# Reading an antibody interface, change by change

The target is a DUF4258 domain-containing protein from the Patescibacteria group.

Target sequence: MIHFTKYAEEKFDLLNKYKVYFTREQVEDAVKLPEKTGKKNGYLTARKDGIKVIYKREGNVIKIITFFPIK

Starting antibody Fv, numbered sequentially along each chain: VH: QVQLQQSGPRLVRPSQTLSLTCAISGDSSPGNKYFLSWIRQSPSRGLEWLGRTILKEPGADDYAVSVKSRITVNPDTSRNQFTLQLNSVTPEDTALYYCARTELDEMTDGEETTYWGQGTLVTVSS VL: QSALTQPASVSGSPGQSITISCTGTSSDIGGGDAVSWYQQHPDKAPKVLLYEVKKRPSGVSSRFSGSKSGNTASLTISGLQAEDQADYHCSSWDDSYAEVFGGGTKLTVL

The two are predicted to dock like this:
Amino acid sequence: MIHFTKYAEEKFDLLNKYKVYFTREQVEDAVKLPEKTGKKNGYLTARKDGIKVIYKREGNVIKIITFFPIK
Amino acid sequence: QVQLQQSGPRLVRPSQTLSLTCAISGDSSPGNKYFLSWIRQSPSRGLEWLGRTILKEPGADDYAVSVKSRITVNPDTSRNQFTLQLNSVTPEDTALYYCARTELDEMTDGEETTYWGQGTLVTVSS
Amino acid sequence: QSALTQPASVSGSPGQSITISCTGTSSDIGGGDAVSWYQQHPDKAPKVLLYEVKKRPSGVSSRFSGSKSGNTASLTISGLQAEDQADYHCSSWDDSYAEVFGGGTKLTVL
């Protein structure tokens, strides 16, 4: 189960203002089938297709903290 | 520029609750989010991370295992401050307490900046 | 709960380079790139020198550099100056989403 934090939900609108259009499905796909993984600020990271996602596991729940466009 | 100013008691008796406040000034960016953290320092244990919260996500807190049953970090955005509550203190909780704020870049996986309070020495004794 | 291991003290002369090590486990330093270094002068709060192993915040001198290999991270200070005399702490994030610190290293500039 994937849950977006309030901040992560707001991030879609923020990025849209700068012509960066990610979908929820793209963010979820990056976490489910990452090309590269890591850690940042104690959270887990996943990278795919120009997206870096910061997330945390709480039991069976994946909590999306934030996400960024990357080069 | 962001500044963190701490306040709270310097002496707390065993079994009581330690409460500290960290007031934030100079903050401007509603687009960025940040972690609000408490760290303490003692000669015997050095630096010790106690916990953090994410702004606007009160259920997303992380706490050190050693204090998890006794600790709460509460943001108060209306007063631009946050608090530490540590219940049932013992002399082993005597330390210099710091608050900290870690900025998150809203658009890029870029620079992170952490601001620290000045520290509050808290003594727990009868 | 693993503490990260740092040497208790190091010393160097002005202009030299010194390196401070920070050793943990696969559950913290070895588990990713979430390693930070802090400088702390007497009676002052710690200040971030490096984060994510080698990234420098704005305003931190390029004389401070970092690296990691396996379970050991390193801080290197080049062109040592008297103002560098301070305590240096490393930290990492563990698999329980908690930050863990080293015991600190006292740097003396002779």

Every structure and outcome here is a computed prediction, and nothing has been measured.

## 1. Light-chain Y97E

Q: What does light-chain Y97E do in CDR-L3?

A: Predicted binding is weaker than for the starting design. The tyrosine rests against target Y43 and K56 and hydrogen-bonds to the backbone of target R57. The mutant cannot be placed reliably, so blaming the missing ring is an inference.

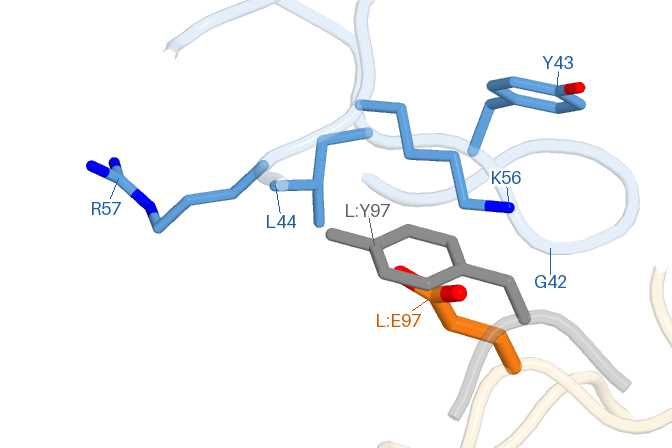
Light-chain Y97E near target Y43, K56 and R57, with the old side chain gray, the new one orange and target residues blue. Only one of the repeated predictions is pictured each time, with dashes for its possible hydrogen bonds; the text follows the consensus of the predictions, so the two can differ.

## 2. Heavy-chain R52S

Q: How does heavy-chain R52S fare in CDR-H2?

A: It weakens predicted binding, and the starting design stays. Arginine hydrogen-bonds to the backbone of target N41 and lies against target Y43. Serine is probably too short to do both, though the mutant has no dependable pose to inspect.

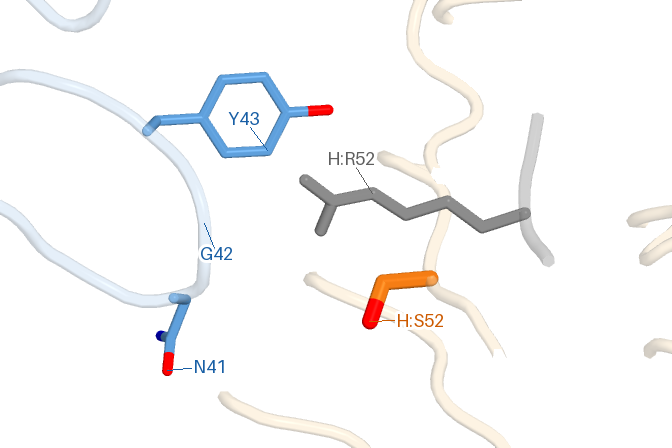
Heavy-chain R52S beside target N41, G42 and Y43.

## 3. Heavy-chain T108D

Q: What happens when heavy-chain T108D adds an acid to CDR-H3?

A: Predicted binding is stronger, making this the best design so far. Threonine only grazes target F68, whereas aspartate forms a salt bridge with target K52. That charge pairing seems to outweigh losses next door: heavy-chain M107 leaves target L15 and Y18, and heavy-chain D109 loses its bridge to target K40.

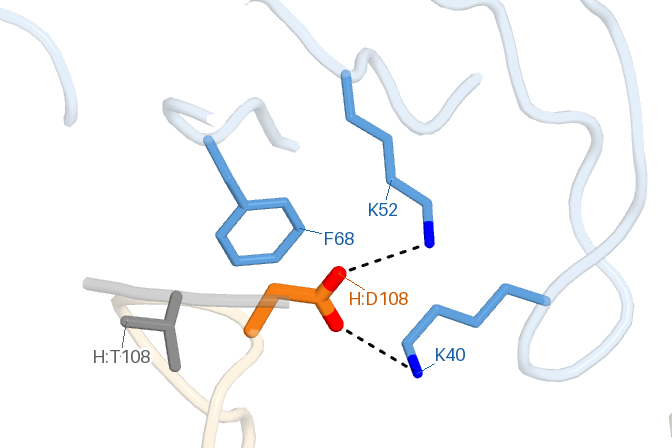
Heavy-chain T108D with target K40, K52 and F68.

## 4. Light-chain W93D

Q: And an acid in CDR-L3, through light-chain W93D?

A: Predicted binding is much weaker. Tryptophan covers target N41 and G42. Aspartate still touches both and hydrogen-bonds to their backbone, but the antibody shifts. Despite new contacts elsewhere, heavy-chain R52 leaves target Y43 and heavy-chain D108 loses target K52. The broad ring may hold the antibody's orientation against this loop.

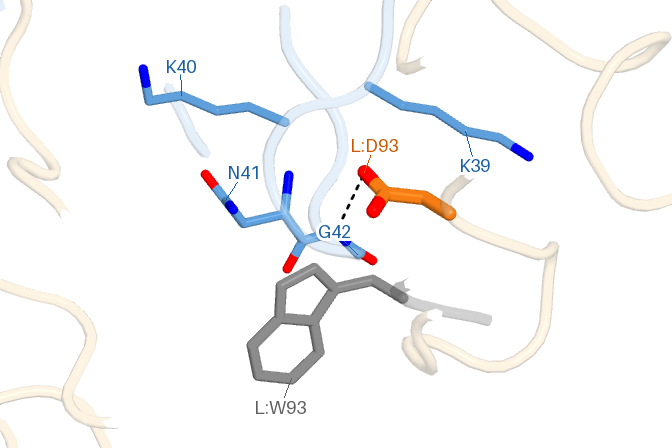
Light-chain W93D alongside target K39, K40, N41 and G42.

## 5. Light-chain Y97E

Q: How does light-chain Y97E behave with heavy-chain D108 in place?

A: The mutant has much weaker predicted binding than the best design so far, and no trustworthy pose. Glutamate could in principle pair with target K56, but it apparently cannot replace tyrosine's contacts with target Y43, K56 and R57.

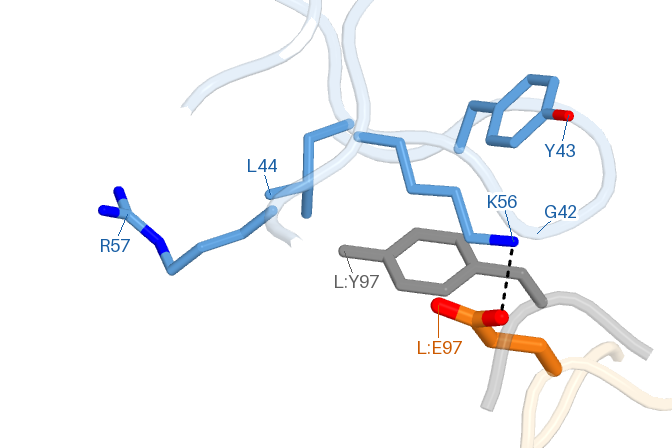
Light-chain Y97E among target G42, Y43, L44, K56 and R57.

## 6. Heavy-chain R52A

Q: What comes of trimming arginine to a methyl group with heavy-chain R52A?

A: Binding is predicted to be much weaker. The pose is uncertain, but alanine has no side-chain donor for the backbone of target N41 and little surface to offer target Y43.

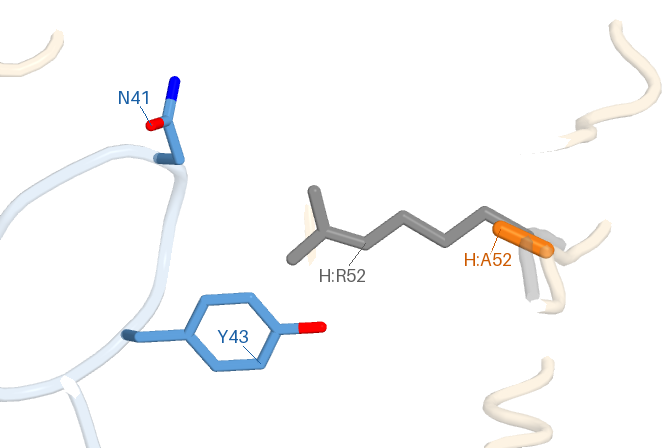
Heavy-chain R52A laid onto the earlier design's pose, near target N41 and Y43.

## 7. Heavy-chain R52S

Q: What about heavy-chain R52S, now alongside heavy-chain D108?

A: This also gives much weaker predicted binding, with no reliable placement. Serine can donate a hydrogen bond, but polarity without arginine's reach seems insufficient at target N41 and Y43.

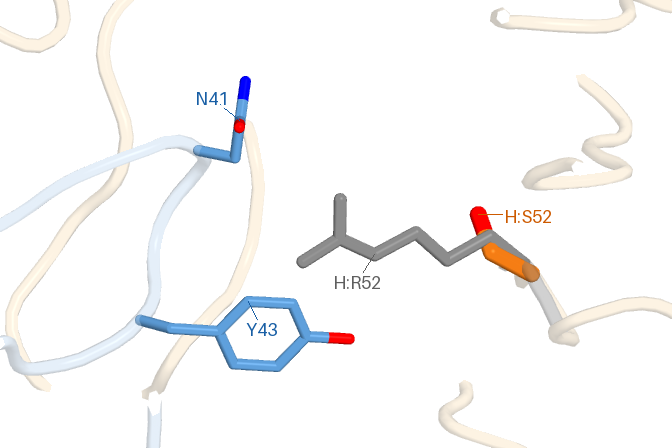
Heavy-chain R52S overlaid on the earlier design's pose, with target N41 and Y43.

## 8. Heavy-chain K33I

Q: What is the effect of heavy-chain K33I in CDR-H1?

A: It strengthens predicted binding and is carried forward. Both side chains lean on target Y7, but uncharged isoleucine plausibly suits an aromatic ring on a lysine-bearing helix better. Elsewhere, heavy-chain I54 meets target I65, while heavy-chain D108 loses its bridge to target K52.

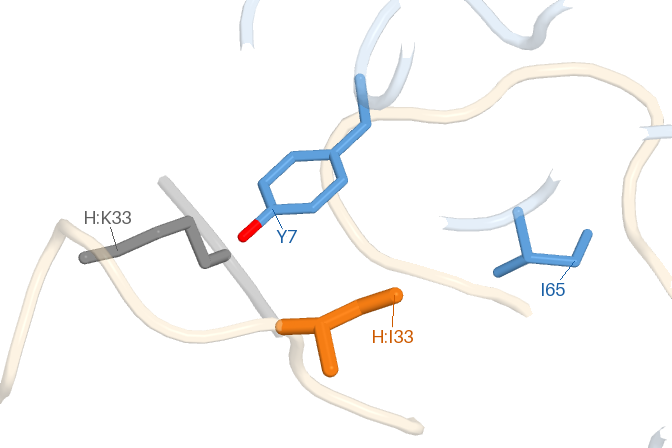
Heavy-chain K33I next to target Y7 and I65.

## 9. Heavy-chain E112Q

Q: Does removing a CDR-H3 charge with heavy-chain E112Q matter?

A: Predicted binding is about the same, and the change is not kept. Glutamate's hydrogen bond to target N41 fades to a faint touch, while heavy-chain D109 gains a salt bridge with target K52. The two effects may cancel.

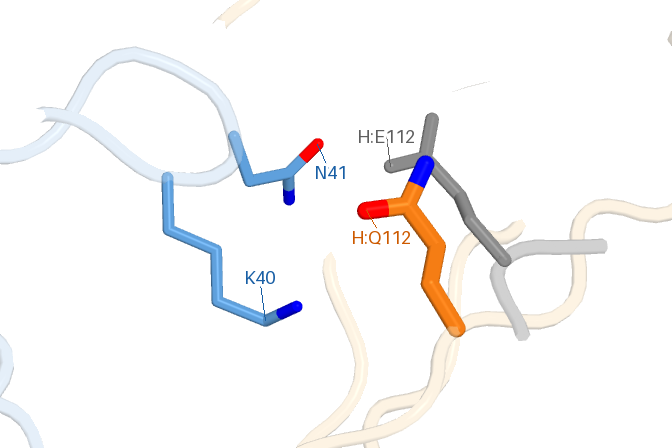
Heavy-chain E112Q near target K40 and N41.

## 10. Heavy-chain R52Y

Q: How does an aromatic ring compare with arginine in heavy-chain R52Y?

A: Predicted binding becomes much weaker, and no convincing pose emerges. Tyrosine is large but rigid, so it may be unable to follow arginine's path along target Y43 to the backbone of target N41.

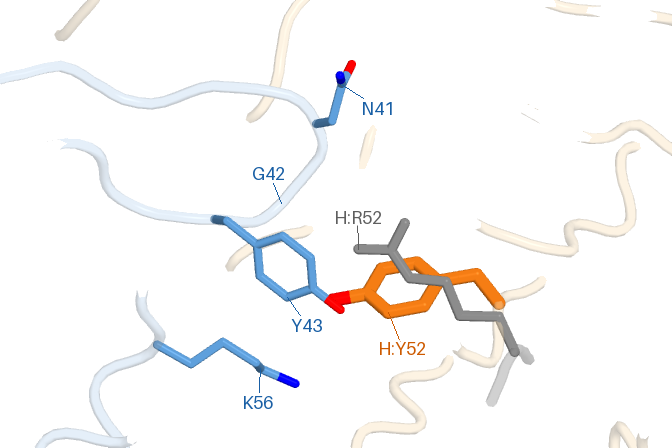
Heavy-chain R52Y with target N41, G42, Y43 and K56.

## 11. Heavy-chain T102I

Q: What does heavy-chain T102I bring to CDR-H3?

A: It leaves predicted binding essentially unchanged, so threonine stays. Isoleucine sits against target N41, which threonine only brushes. Extra hydrophobic contact with a polar residue may be worth little.

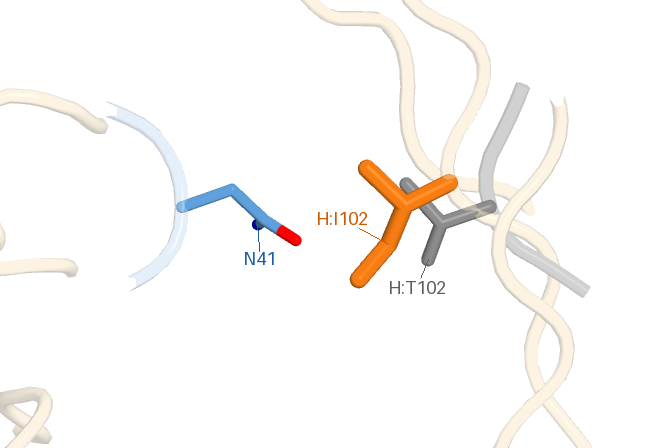
Heavy-chain T102I beside target N41.

## 12. Heavy-chain G59E

Q: What if heavy-chain G59E adds a side chain to CDR-H2?

A: Predicted binding holds level, and glycine is retained. The backbone hydrogen bond to target K63 persists, while glutamate hydrogen-bonds to target H3 and contacts target T5. Neighbouring contacts rearrange, and losses such as heavy-chain I33 leaving target Y7 may offset the gains.

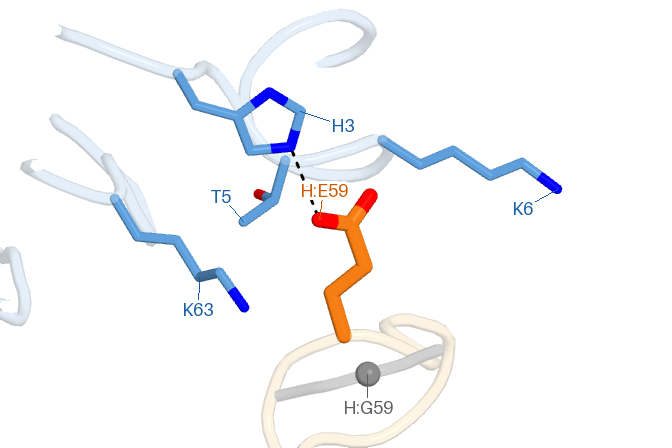
Heavy-chain G59E among target H3, T5, K6 and K63.

## 13. Heavy-chain I33F and R52M

Q: How do heavy-chain I33F and R52M fare together?

A: The pair weakens predicted binding, and neither is kept. Phenylalanine extends beyond target Y7 to target I65 and T66. Methionine preserves arginine's contact with target Y43 but loses the hydrogen bond to target N41. That loss is a plausible cause, though the two changes cannot be judged separately.

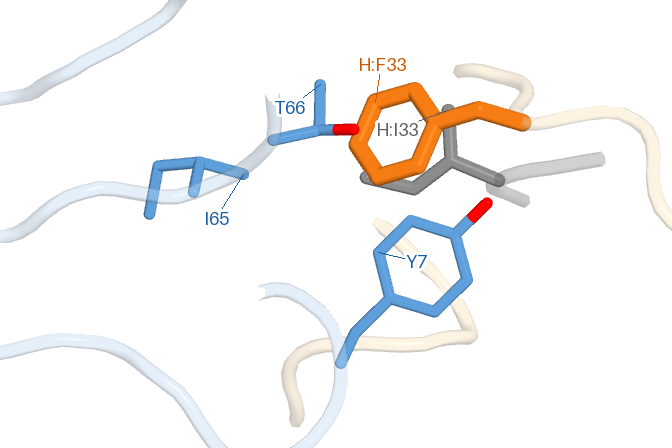
Heavy-chain I33F with target Y7, I65 and T66.

## 14. Heavy-chain A60L and M107S

Q: What follows from pairing heavy-chain A60L in CDR-H2 with M107S in CDR-H3?

A: Binding is predicted to be stronger, and both join the best design so far. Alanine hardly reaches target Y43, whereas leucine settles against target I65, and heavy-chain I54 switches from target I65 to Y43. Heavy-chain position 107 only skims target F68 before and after. Fuller hydrophobic packing could explain the gain, but neither change is tested alone.

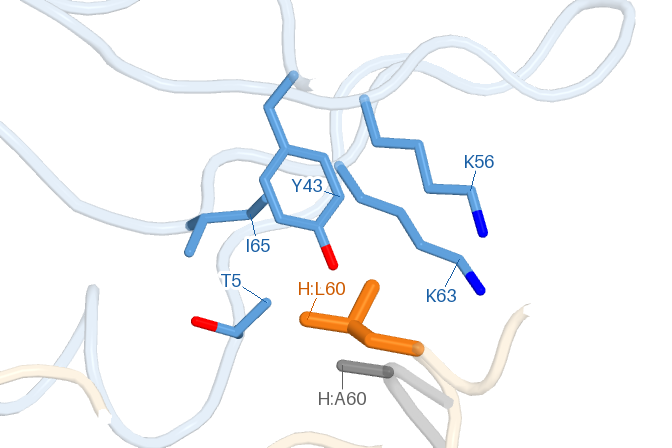
Heavy-chain A60L near target T5, Y43, K56, K63 and I65.

## 15. Light-chain K54S

Q: What does light-chain K54S do in CDR-L2?

A: There is no appreciable difference in predicted binding, and lysine stays. Neither side chain makes lasting contact with the target. Heavy-chain D108 gains a hydrogen bond to the backbone of target K71, without evident benefit.

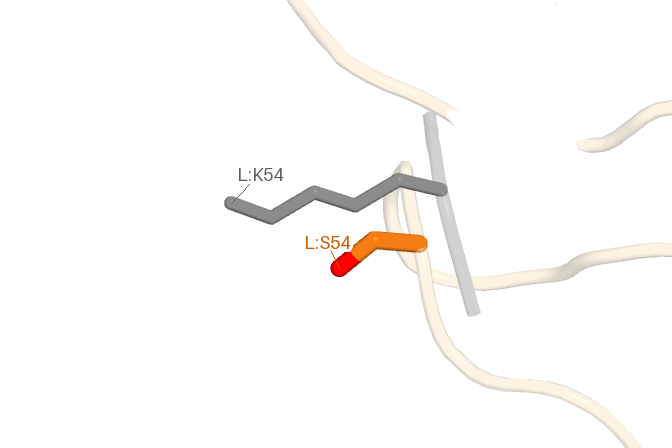
Light-chain K54S, with no target residue close enough to draw.

## 16. Heavy-chain E106Y

Q: How does the interface respond to heavy-chain E106Y in CDR-H3?

A: Predicted binding stays about the same, and the change is set aside. Glutamate hydrogen-bonds to target Y7 and T66, touches target F68 and pairs with target K11. Tyrosine instead contacts target K40, which loses its bridge to light-chain E52. Heavy-chain D105 takes over at target Y7 and K11, suggesting that a neighbouring acid can compensate.

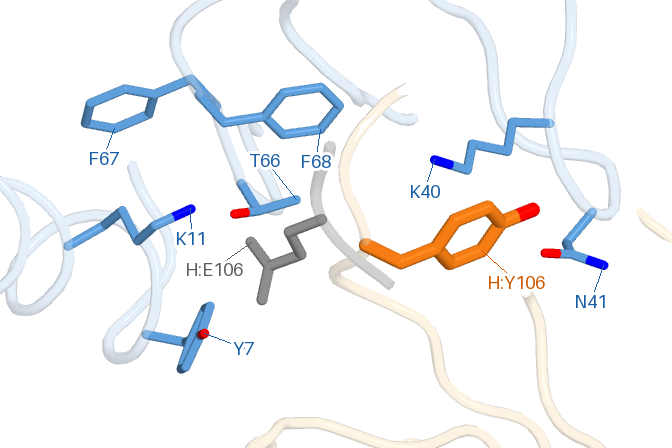
Heavy-chain E106Y with target Y7, K11, K40, T66 and F68.

## 17. Heavy-chain R52S and light-chain Y97E

Q: What happens when heavy-chain R52S and light-chain Y97E are combined?

A: Predicted binding is weaker than for the best design so far. Serine gives up arginine's contacts with target N41 and Y43. Glutamate forms a salt bridge with target K56 but loses tyrosine's hold on target Y43 and R57. The antibody shifts, and its new contacts apparently fall short of those lost.

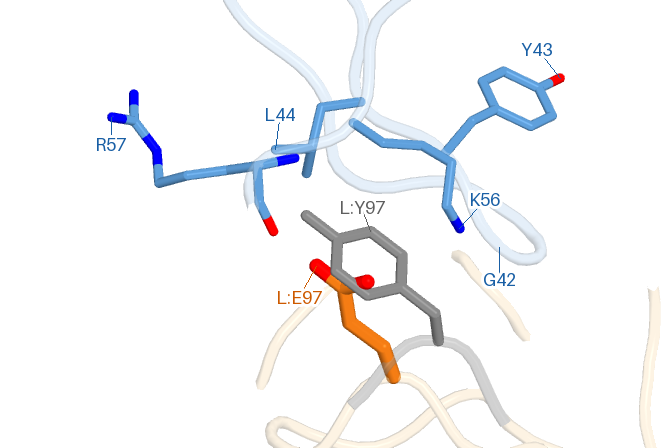
Light-chain Y97E beside target Y43, K56 and R57.

## 18. Light-chain A34T

Q: What does a somewhat larger side chain do in CDR-L1, with light-chain A34T?

A: The mutant has stronger predicted binding and is kept. Threonine fits against target K39, which alanine scarcely reaches. Heavy-chain D108 also hydrogen-bonds to the backbone of target K71, but that bond brings no gain in mutant 15, so the added packing is the likelier explanation.

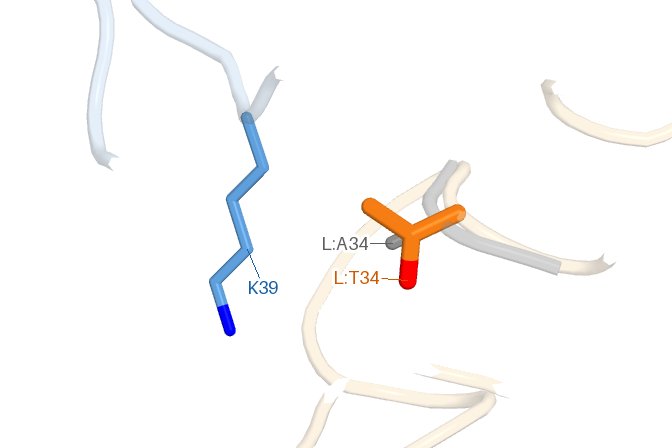
Light-chain A34T next to target K39.

## The resulting design

The best design overall is mutant 18, carrying heavy-chain K33I, A60L, M107S and T108D with light-chain A34T. Its predicted binding is much stronger than the starting design's, and its interface is modelled with confidence.

Final sequence: VH: QVQLQQSGPRLVRPSQTLSLTCAISGDSSPGNIYFLSWIRQSPSRGLEWLGRTILKEPGLDDYAVSVKSRITVNPDTSRNQFTLQLNSVTPEDTALYYCARTELDESDDGEETTYWGQGTLVTVSS VL: QSALTQPASVSGSPGQSITISCTGTSSDIGGGDTVSWYQQHPDKAPKVLLYEVKKRPSGVSSRFSGSKSGNTASLTISGLQAEDQADYHCSSWDDSYAEVFGGGTKLTVL

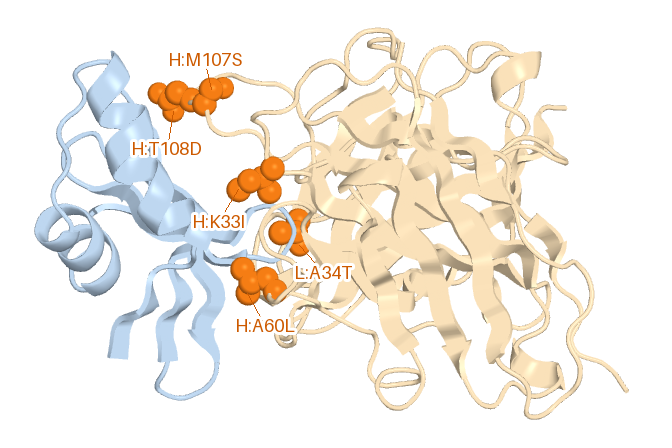
The whole final complex, with the target pale blue, the binder pale orange and side chains that differ from the start as orange spheres.

## What this target wants

The predictions favor large side chains around target N41, G42 and Y43. Heavy-chain R52 supplies reach and a hydrogen bond to the target backbone, while light-chain W93 and Y97 supply aromatic surface.

Nearby, they favor uncharged packing: heavy-chain I33 on target Y7, light-chain T34 on target K39, and heavy-chain L60 on target I65, the last supported only together with heavy-chain S107.

Acids suit the surrounding basic residues. Heavy-chain D108 pairs with target R47 in the final model, while heavy-chain D62 and E106 meet target K56 and K11, and light-chain E52 and D95 meet target K40 and K39. Of these, only heavy-chain D108 is directly shown to strengthen predicted binding.

The predictions argue against replacing heavy-chain R52 or trading light-chain W93 or Y97 for an acid, even when a new polar bond results. Extra contact alone is not enough either, as heavy-chain G59E and T102I both add some and leave predicted binding about where it was.